Designing a small binder for a replication protein

The target is a replication protein from Enterobacterales, possibly just one domain of it. The binding site is a largely helical surface rich in arginine and lysine, with neighbouring loops and a strand that offer some hydrophobic packing.

Target sequence: MSLAEVFYLPKSEPVEQERRVADIDDGYTRFANELLEAIASADLTARQLKVMLAYVRKTYGFNKKTDRIADEQIAQLTGLSRQNVNKAKKELISMNCLFMDGNQIGVNSEVSAWQFSKCLQVSNFVSKLHT

Starting binder, 73 residues: DIDIELRKDGLTIDADYDPDEKKIEEFVVYIGDDPDSYYLDANGNPDEIFKIPLPEEYREKAVQIVQDFLAAQ

Predicted structure:
Amino acid sequence: MSLAEVFYLPKSEPVEQERRVADIDDGYTRFANELLEAIASADLTARQLKVMLAYVRKTYGFNKKTDRIADEQIAQLTGLSRQNVNKAKKELISMNCLFMDGNQIGVNSEVSAWQFSKCLQVSNFVSKLHT
Amino acid sequence: DIDIELRKDGLTIDADYDPDEKKIEEFVVYIGDDPDSYYLDANGNPDEIFKIPLPEEYREKAVQIVQDFLAAQ
């Protein structure tokens, strides 16, 4: 039985793009200002930020709060590898910035519930010890 | 760790491989062109955060693909 093909992911080469100017007549995304401000101020890595914006585009950009979205669609939109997308997606869900409803995914609009700590009980415990 | 991608039998598996420990602690499975992603631990159990069940036949195949890769290292 043959082994699976193994790919060690190389750096991609830059691709020259034609000049494009954004035009509202080609579409726009309507979403809450508070959500935009929360994303802008969130303690996210660059990859996490790109993935958040991609999910906004793929949900609110189609007047939905959730959708069934392949990681490859997010990768194509963000310029990230699919592996970096699936890593960032898991991190964002664990931070409650994204949520799942079955196979549907969306941006959590309850921005006050976003957590940038992996464990709330550990955080509370550490705070108590330092007081 | 090294980002790897394994492809066999219509499955694609993305994982971080630890070459010093020769381990993969978790991986993500894609089935053909299906848009869903399935997050599994080293034993093929679903991640608690990502609770989309992978049908058992694919889970067993995915685990075997990962184990065969590790055995070849």

All structures here are computed, and every verdict on binding is a prediction drawn from a modelled interface rather than a measurement. Each round edits the working design, the best binder so far, and is judged against it.

Problem. What happens when the binder's third strand takes E26N and V28P?

Solution. The pair is predicted to be severely damaging, and no reliable pose emerges. Binder Glu26 forms a salt bridge with target Lys90, and Val28 rests against target Asn86. Asparagine lacks the charge, and proline lacks the backbone NH used in strand pairing, so either could be responsible.

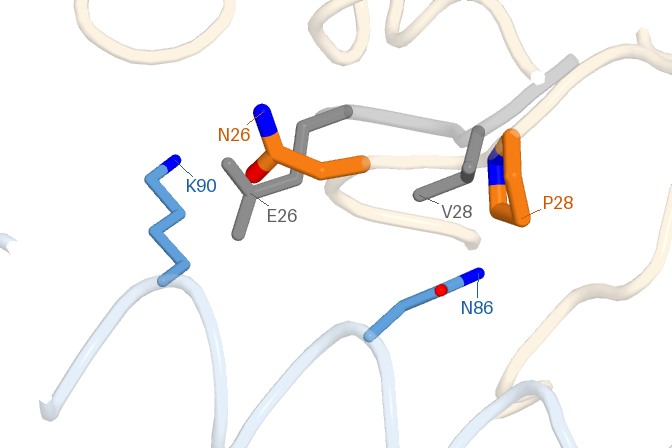
V28P and E26N near target Asn86 and Lys90, with old side chains gray, new ones orange and target residues blue. Throughout, dashed lines are the polar contacts of just the one model drawn; only those that persist from model to model count as bonds in the text.

Problem. How does the binder fare with R7H in its first strand and P35W in a loop?

Solution. These edits are predicted to destabilize the complex greatly. Arg7 has no steady contact, whereas His7 makes a backbone hydrogen bond with target Glu5 and touches target Phe7. Trp35 keeps proline's contact with target Ala70 but trades Arg68 for Gln73, and binder Ile52 loses target Met100. New contacts need not mean a better design.

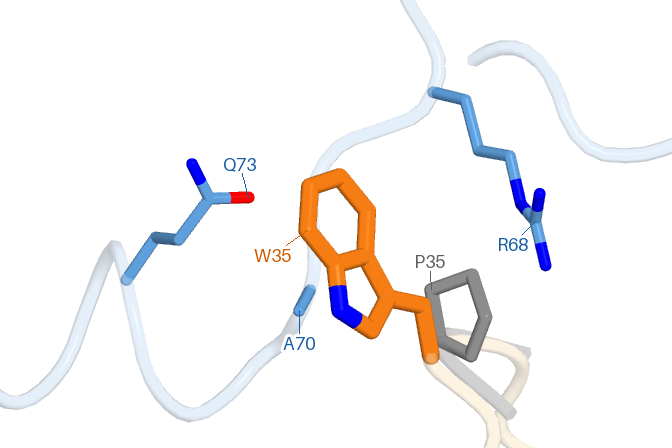
P35W with target Arg68, Ala70 and Gln73.

Problem. Suppose we make Y30H in the third strand and I52T in a loop. What follows?

Solution. The prediction is heavy damage, with no trustworthy placement of the binder. Binder Tyr30 hydrogen-bonds to target Asp71 and Asn86 and lies against Asp71 and Arg82, while Ile52 contacts target Met100, Gly102 and Asn103. Histidine has less reach and threonine less hydrophobic surface, but their effects cannot be separated.

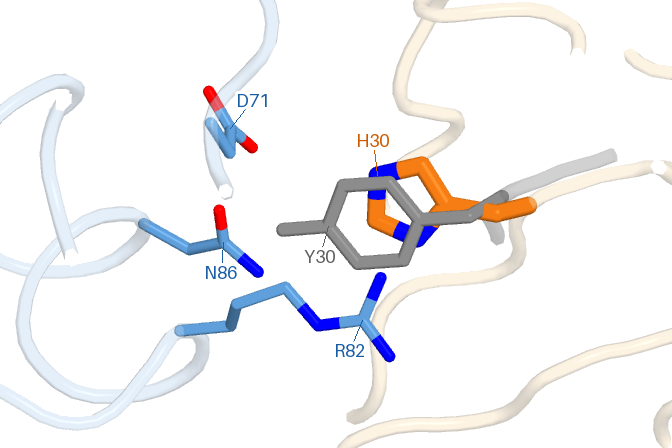
Y30H with target Asp71, Arg82 and Asn86.

Problem. What does D14Y do in the second strand?

Solution. Alone, it is predicted to be highly damaging, leaving the pose uncertain. Binder Asp14 pairs with target Arg82, touches Gln83 and hydrogen-bonds to Asn86. A bulky, neutral ring probably cannot replace a compact carboxylate among these polar partners.

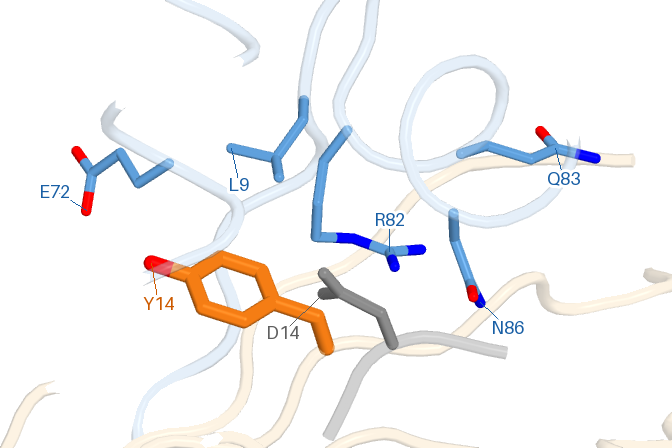
D14Y with target residues including Arg82, Gln83 and Asn86.

Problem. What comes of the loop edit D36K?

Solution. A large destabilization is predicted, and the binder finds no convincing pose. Its Asp36 forms a salt bridge with target Arg68, so lysine presumably turns attraction into repulsion.

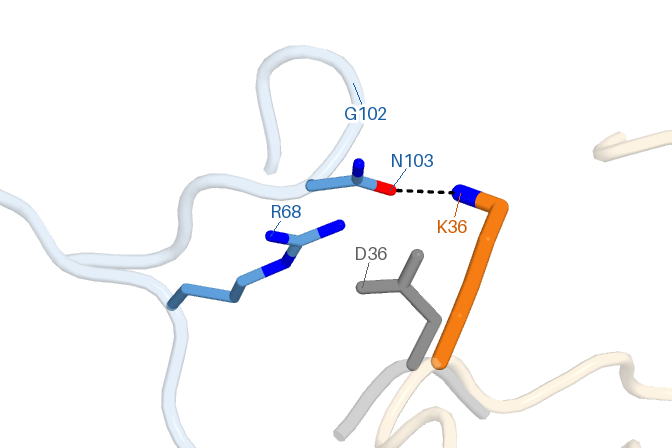
D36K with target Arg68, Gly102 and Asn103.

Problem. And E5H, in the first strand?

Solution. This too is predicted to be very damaging. Binder Glu5 pairs with target Arg82, whereas His5 leans on Gln83. Binder Ala15 gains a backbone hydrogen bond to that glutamine, which apparently cannot make up for the lost charge pair.

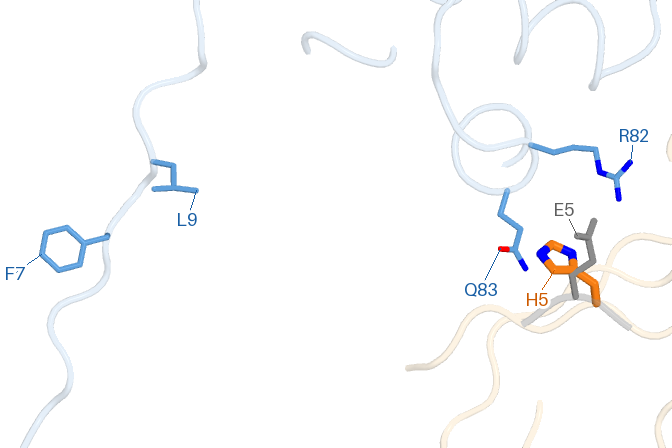
E5H with target Phe7, Leu9, Arg82 and Gln83.

Problem. How do D3E in the first strand and S37P in a loop work together?

Solution. They are predicted to destabilize the complex sharply, and its arrangement is unresolved. Binder Asp3 touches target Gln83 and pairs with Lys87, while Ser37 hydrogen-bonds to target Lys89. Glutamate moves the charge outward, and proline removes a hydroxyl and constrains the loop. Either might matter.

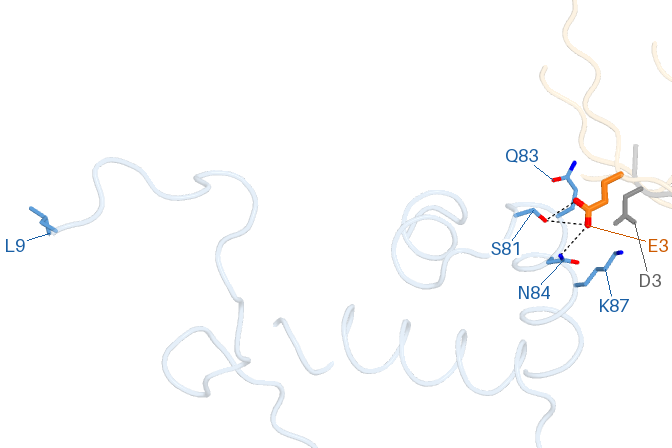
D3E with target residues including Gln83 and Lys87.

Problem. What about the loop edits I49L and L54I?

Solution. The pair is predicted to be advantageous, and both enter the working design. Binder Ile49 touches target Ile93 and Ser94, while Leu49 retains only Ser94. Position 54 has no steady contact either way. The contacts do not explain this gain.

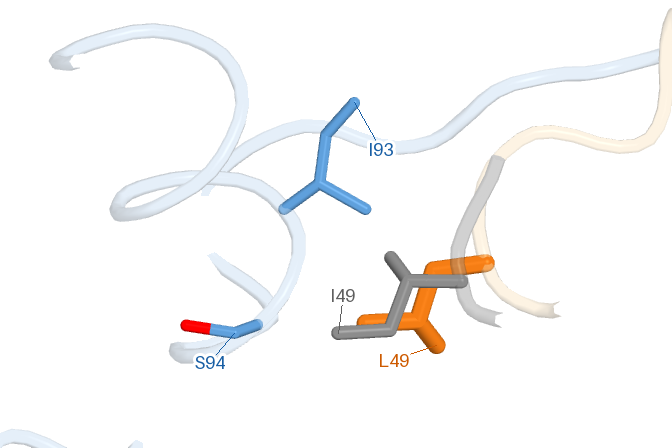
I49L with target Ile93 and Ser94.

Problem. From this working design, where do the loop edits S37R and L49M lead?

Solution. They are predicted to do major damage, and no dependable pose results. Arginine puts a positive charge where binder Ser37 meets target Lys89, and methionine is more flexible than the leucine resting on target Ser94. Repulsion is plausible, but it is not tested alone.

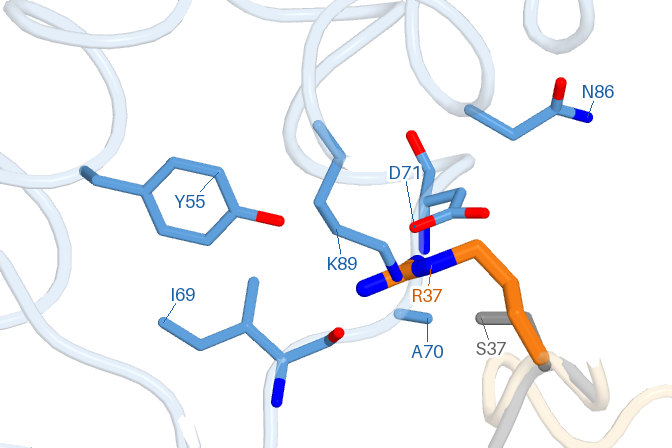
S37R laid onto the earlier pose, with target residues including Asp71 and Lys89.

Problem. What is the effect of I52L in a loop?

Solution. It is predicted to be strongly destabilizing, with the binder's placement in doubt. Ile52 sits against target Met100, Gly102 and Asn103. Leucine is similarly hydrophobic but branches farther from the backbone, suggesting that exact shape matters, either for this patch or for the binder's own loop.

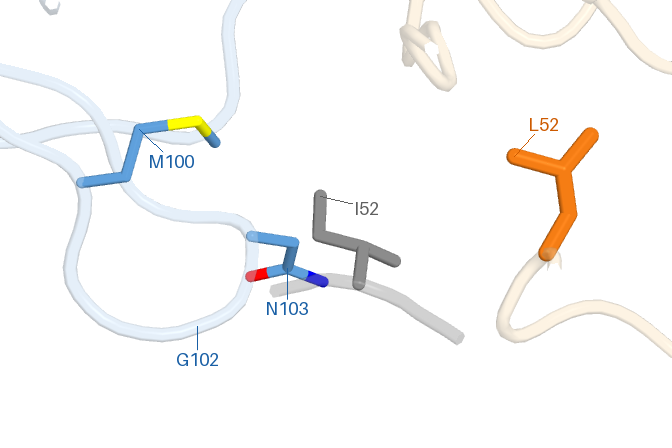
I52L laid onto the earlier pose, with target Met100, Gly102 and Asn103.

Problem. How does the second strand take D14N and D16A?

Solution. Severe damage is predicted. Binder Asn14 still touches target Gln83 but loses the salt bridge to Arg82 and the hydrogen bond to Asn86. Ala16 gives up aspartate's bridge to target Lys87. Removing negative charge from opposite this basic surface is the likely cost.

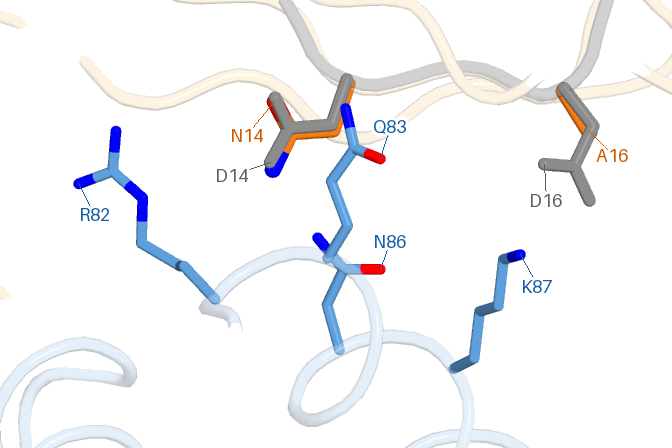
D14N and D16A with target Arg82, Gln83, Asn86 and Lys87.

Problem. What if D16E in that strand accompanies D36G in a loop?

Solution. The combination is predicted to destabilize the complex badly, yielding no credible pose. Glutamate lengthens the acid that pairs with target Lys87, and glycine removes the one that pairs with target Arg68. That second loss echoes D36K, although D16E may contribute.

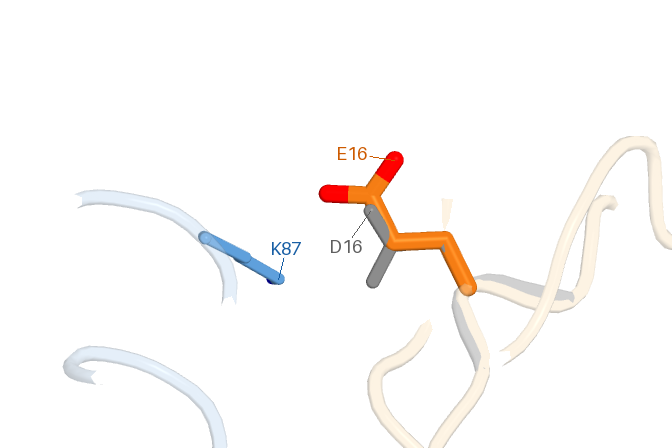
D16E laid onto the earlier pose, with target Lys87.

Problem. What should we expect from E48P and P53E, both in loops?

Solution. Together they are predicted to stabilize the complex, and both are carried forward. Neither position touches the target steadily, before or after. Nearby, binder Leu49 gains target Lys90, while Phe50 loses Lys89 and Ile52 loses Met100. Moving a proline may favor a better loop shape, though the contacts alone do not account for the benefit.

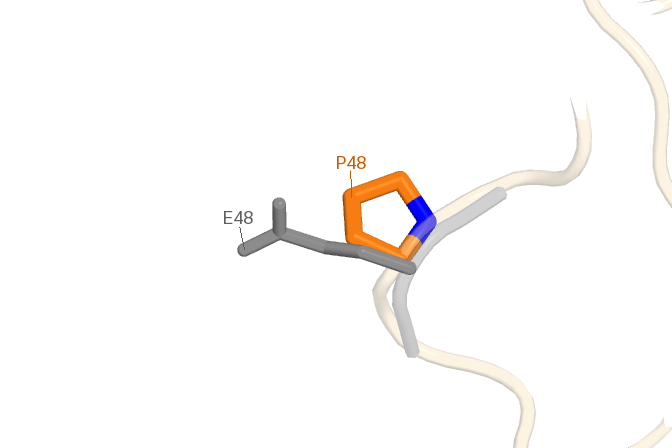
E48P, with no target residue close enough to be drawn.

Problem. How do the strand edits D14Q and V28I fare?

Solution. They are predicted to be very damaging. Binder Gln14 keeps its contacts with target Gln83 and Asn86 and adds a hydrogen bond to the Gln83 backbone, but loses the bridge to Arg82. Ile28 touches Asn86 as valine does, while binder Leu49 loses target Lys90 and Ile52 loses Gly102. As with tyrosine and asparagine at position 14, the missing charge is a likely culprit.

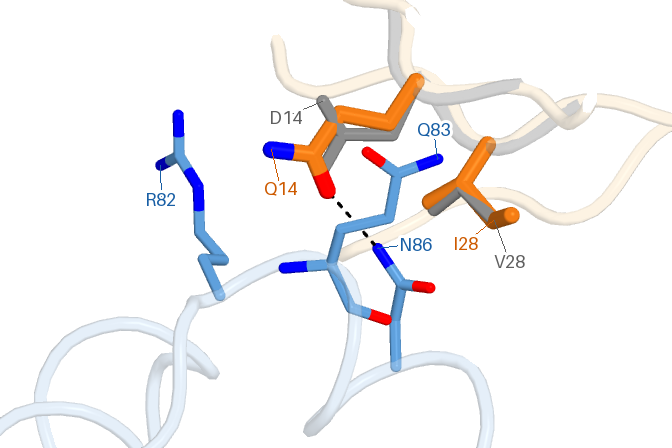
D14Q and V28I with target Arg82, Gln83 and Asn86, the old binder laid onto the new pose.

Problem. What follows from E26G in the third strand and Y39T in the fourth?

Solution. The complex is predicted to be greatly destabilized. Gly26 forfeits the salt bridge to target Lys90. Binder Tyr39 hydrogen-bonds to the backbone of target Asn86 and lies across Asn86, Lys89 and Lys90, whereas threonine only grazes Asn86. The binder shifts, and its Asp14 and Tyr30 lose their hydrogen bonds to Asn86, suggesting that the edited positions help seat the whole sheet.

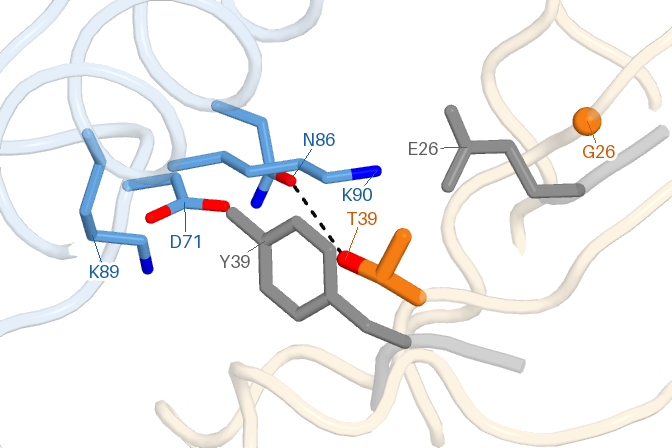
Y39T and E26G with target Asp71, Asn86, Lys89 and Lys90.

Problem. What about Y39W on its own?

Solution. Heavy damage is again predicted. Binder Trp39 contacts target Asn86 and Lys90 but loses Lys89 and the backbone hydrogen bond, and binder Leu49 slips off Lys90. Together with Y39T, this suggests a need for tyrosine's particular pairing of ring and hydroxyl.

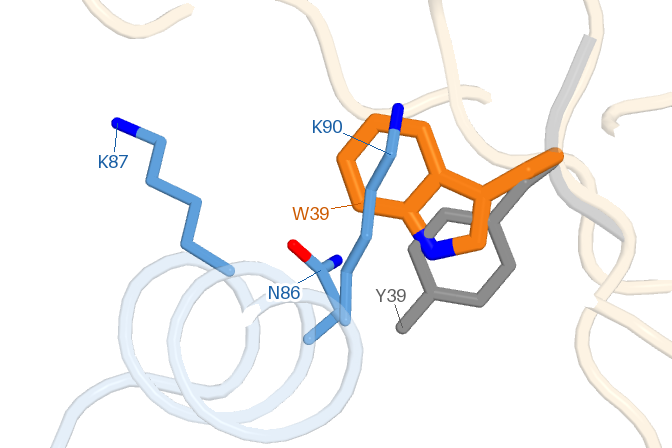
Y39W with target Asn86, Lys87 and Lys90, the old binder laid onto the new pose.

Problem. Where do Y30L in the third strand and D36E in a loop take us?

Solution. They are predicted to be strongly destabilizing. Binder Glu36 preserves the bridge to target Arg68, but Leu30 touches only Arg82, losing tyrosine's hydrogen bonds to Asp71 and Asn86. Binder Ser37 switches from Lys89 to Asp71, Tyr39 gains hydrogen bonds to Asp71 and Asn86, and Pro35 leaves Arg68 and Ala70. This rearrangement seems a poor substitute for Tyr30, though neither edit is isolated.

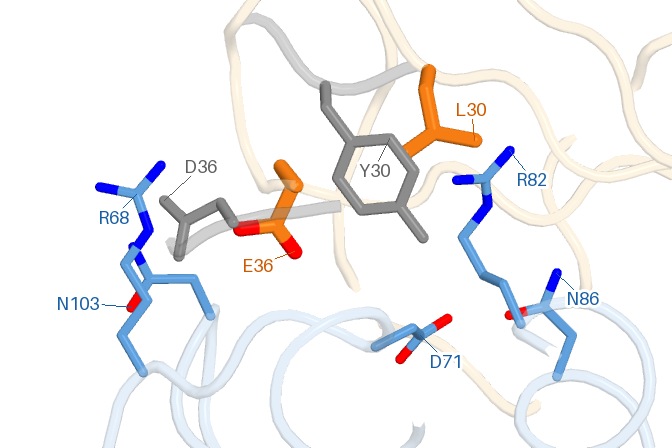
Y30L and D36E with target residues including Arg68, Asp71, Arg82 and Asn86.

Problem. What does T12S do in the second strand?

Solution. It is predicted to be advantageous and joins the working design. Binder Thr12 only brushes target Arg82, whereas Ser12 hydrogen-bonds to it. Losing the methyl group may free the hydroxyl to face the arginine.

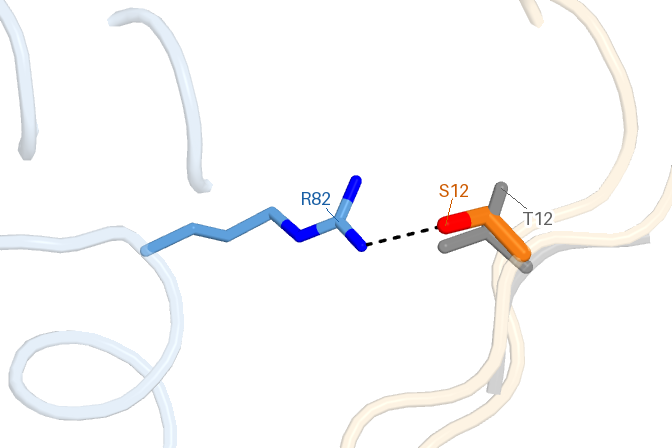
T12S with target Arg82.

Problem. How does the binder respond to I4L in the first strand and S37E in a loop?

Solution. The pair is predicted to be severely damaging, with no clear pose. Binder Ile4 makes a backbone hydrogen bond to target Gln83, which leucine could in principle keep. Glutamate might seem a good partner for target Lys89, but it is longer than Ser37, and target Asp71 is nearby. Blame cannot be assigned to either edit.

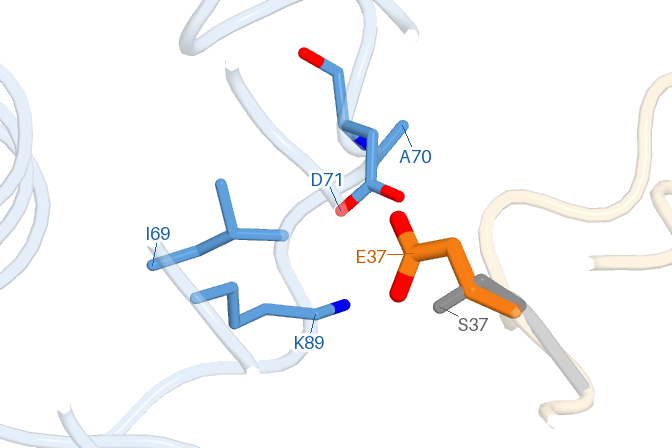
S37E laid onto the earlier pose, with target Ile69, Ala70, Asp71 and Lys89.

The best design combines T12S, E48P, I49L, P53E and L54I. It is predicted to be far more favorable than the start, and its interface is modelled with confidence.

Final binder: DIDIELRKDGLSIDADYDPDEKKIEEFVVYIGDDPDSYYLDANGNPDPLFKIEIPEEYREKAVQIVQDFLAAQ

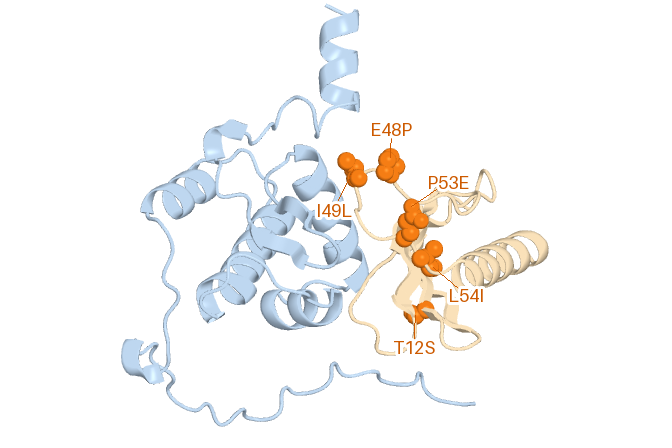
The final complex, with the target pale blue, the binder pale orange and side chains that differ from the start as orange spheres.

What does this target want? The predictions favor acids opposite its basic residues: binder Glu5 and Asp14 for Arg82, Asp3 and Asp16 for Lys87, Glu26 and Asp47 for Lys90, and Asp34 and Asp36 for Arg68. Single edits support this most directly at positions 5, 14 and 36. They also favor binder Tyr30 and Tyr39, which combine packing with hydrogen bonds around target Asn86, and a small hydroxyl at position 12 for Arg82. Ser37, facing target Lys89, appears worth keeping, although it is never changed alone.

At the edge of the site, the modelled interface uses hydrophobic binder residues: Leu49 against target Lys90 and Ser94, Phe50 against Lys90, Ile93 and Met100, and Ile52 against Gly102 and Asn103. The loop around them offers room for predicted gains. The predictions argue against neutralizing or reversing the interface acids, replacing the two tyrosines, or assuming that a similar side chain, such as leucine for Ile52, will fit equally well.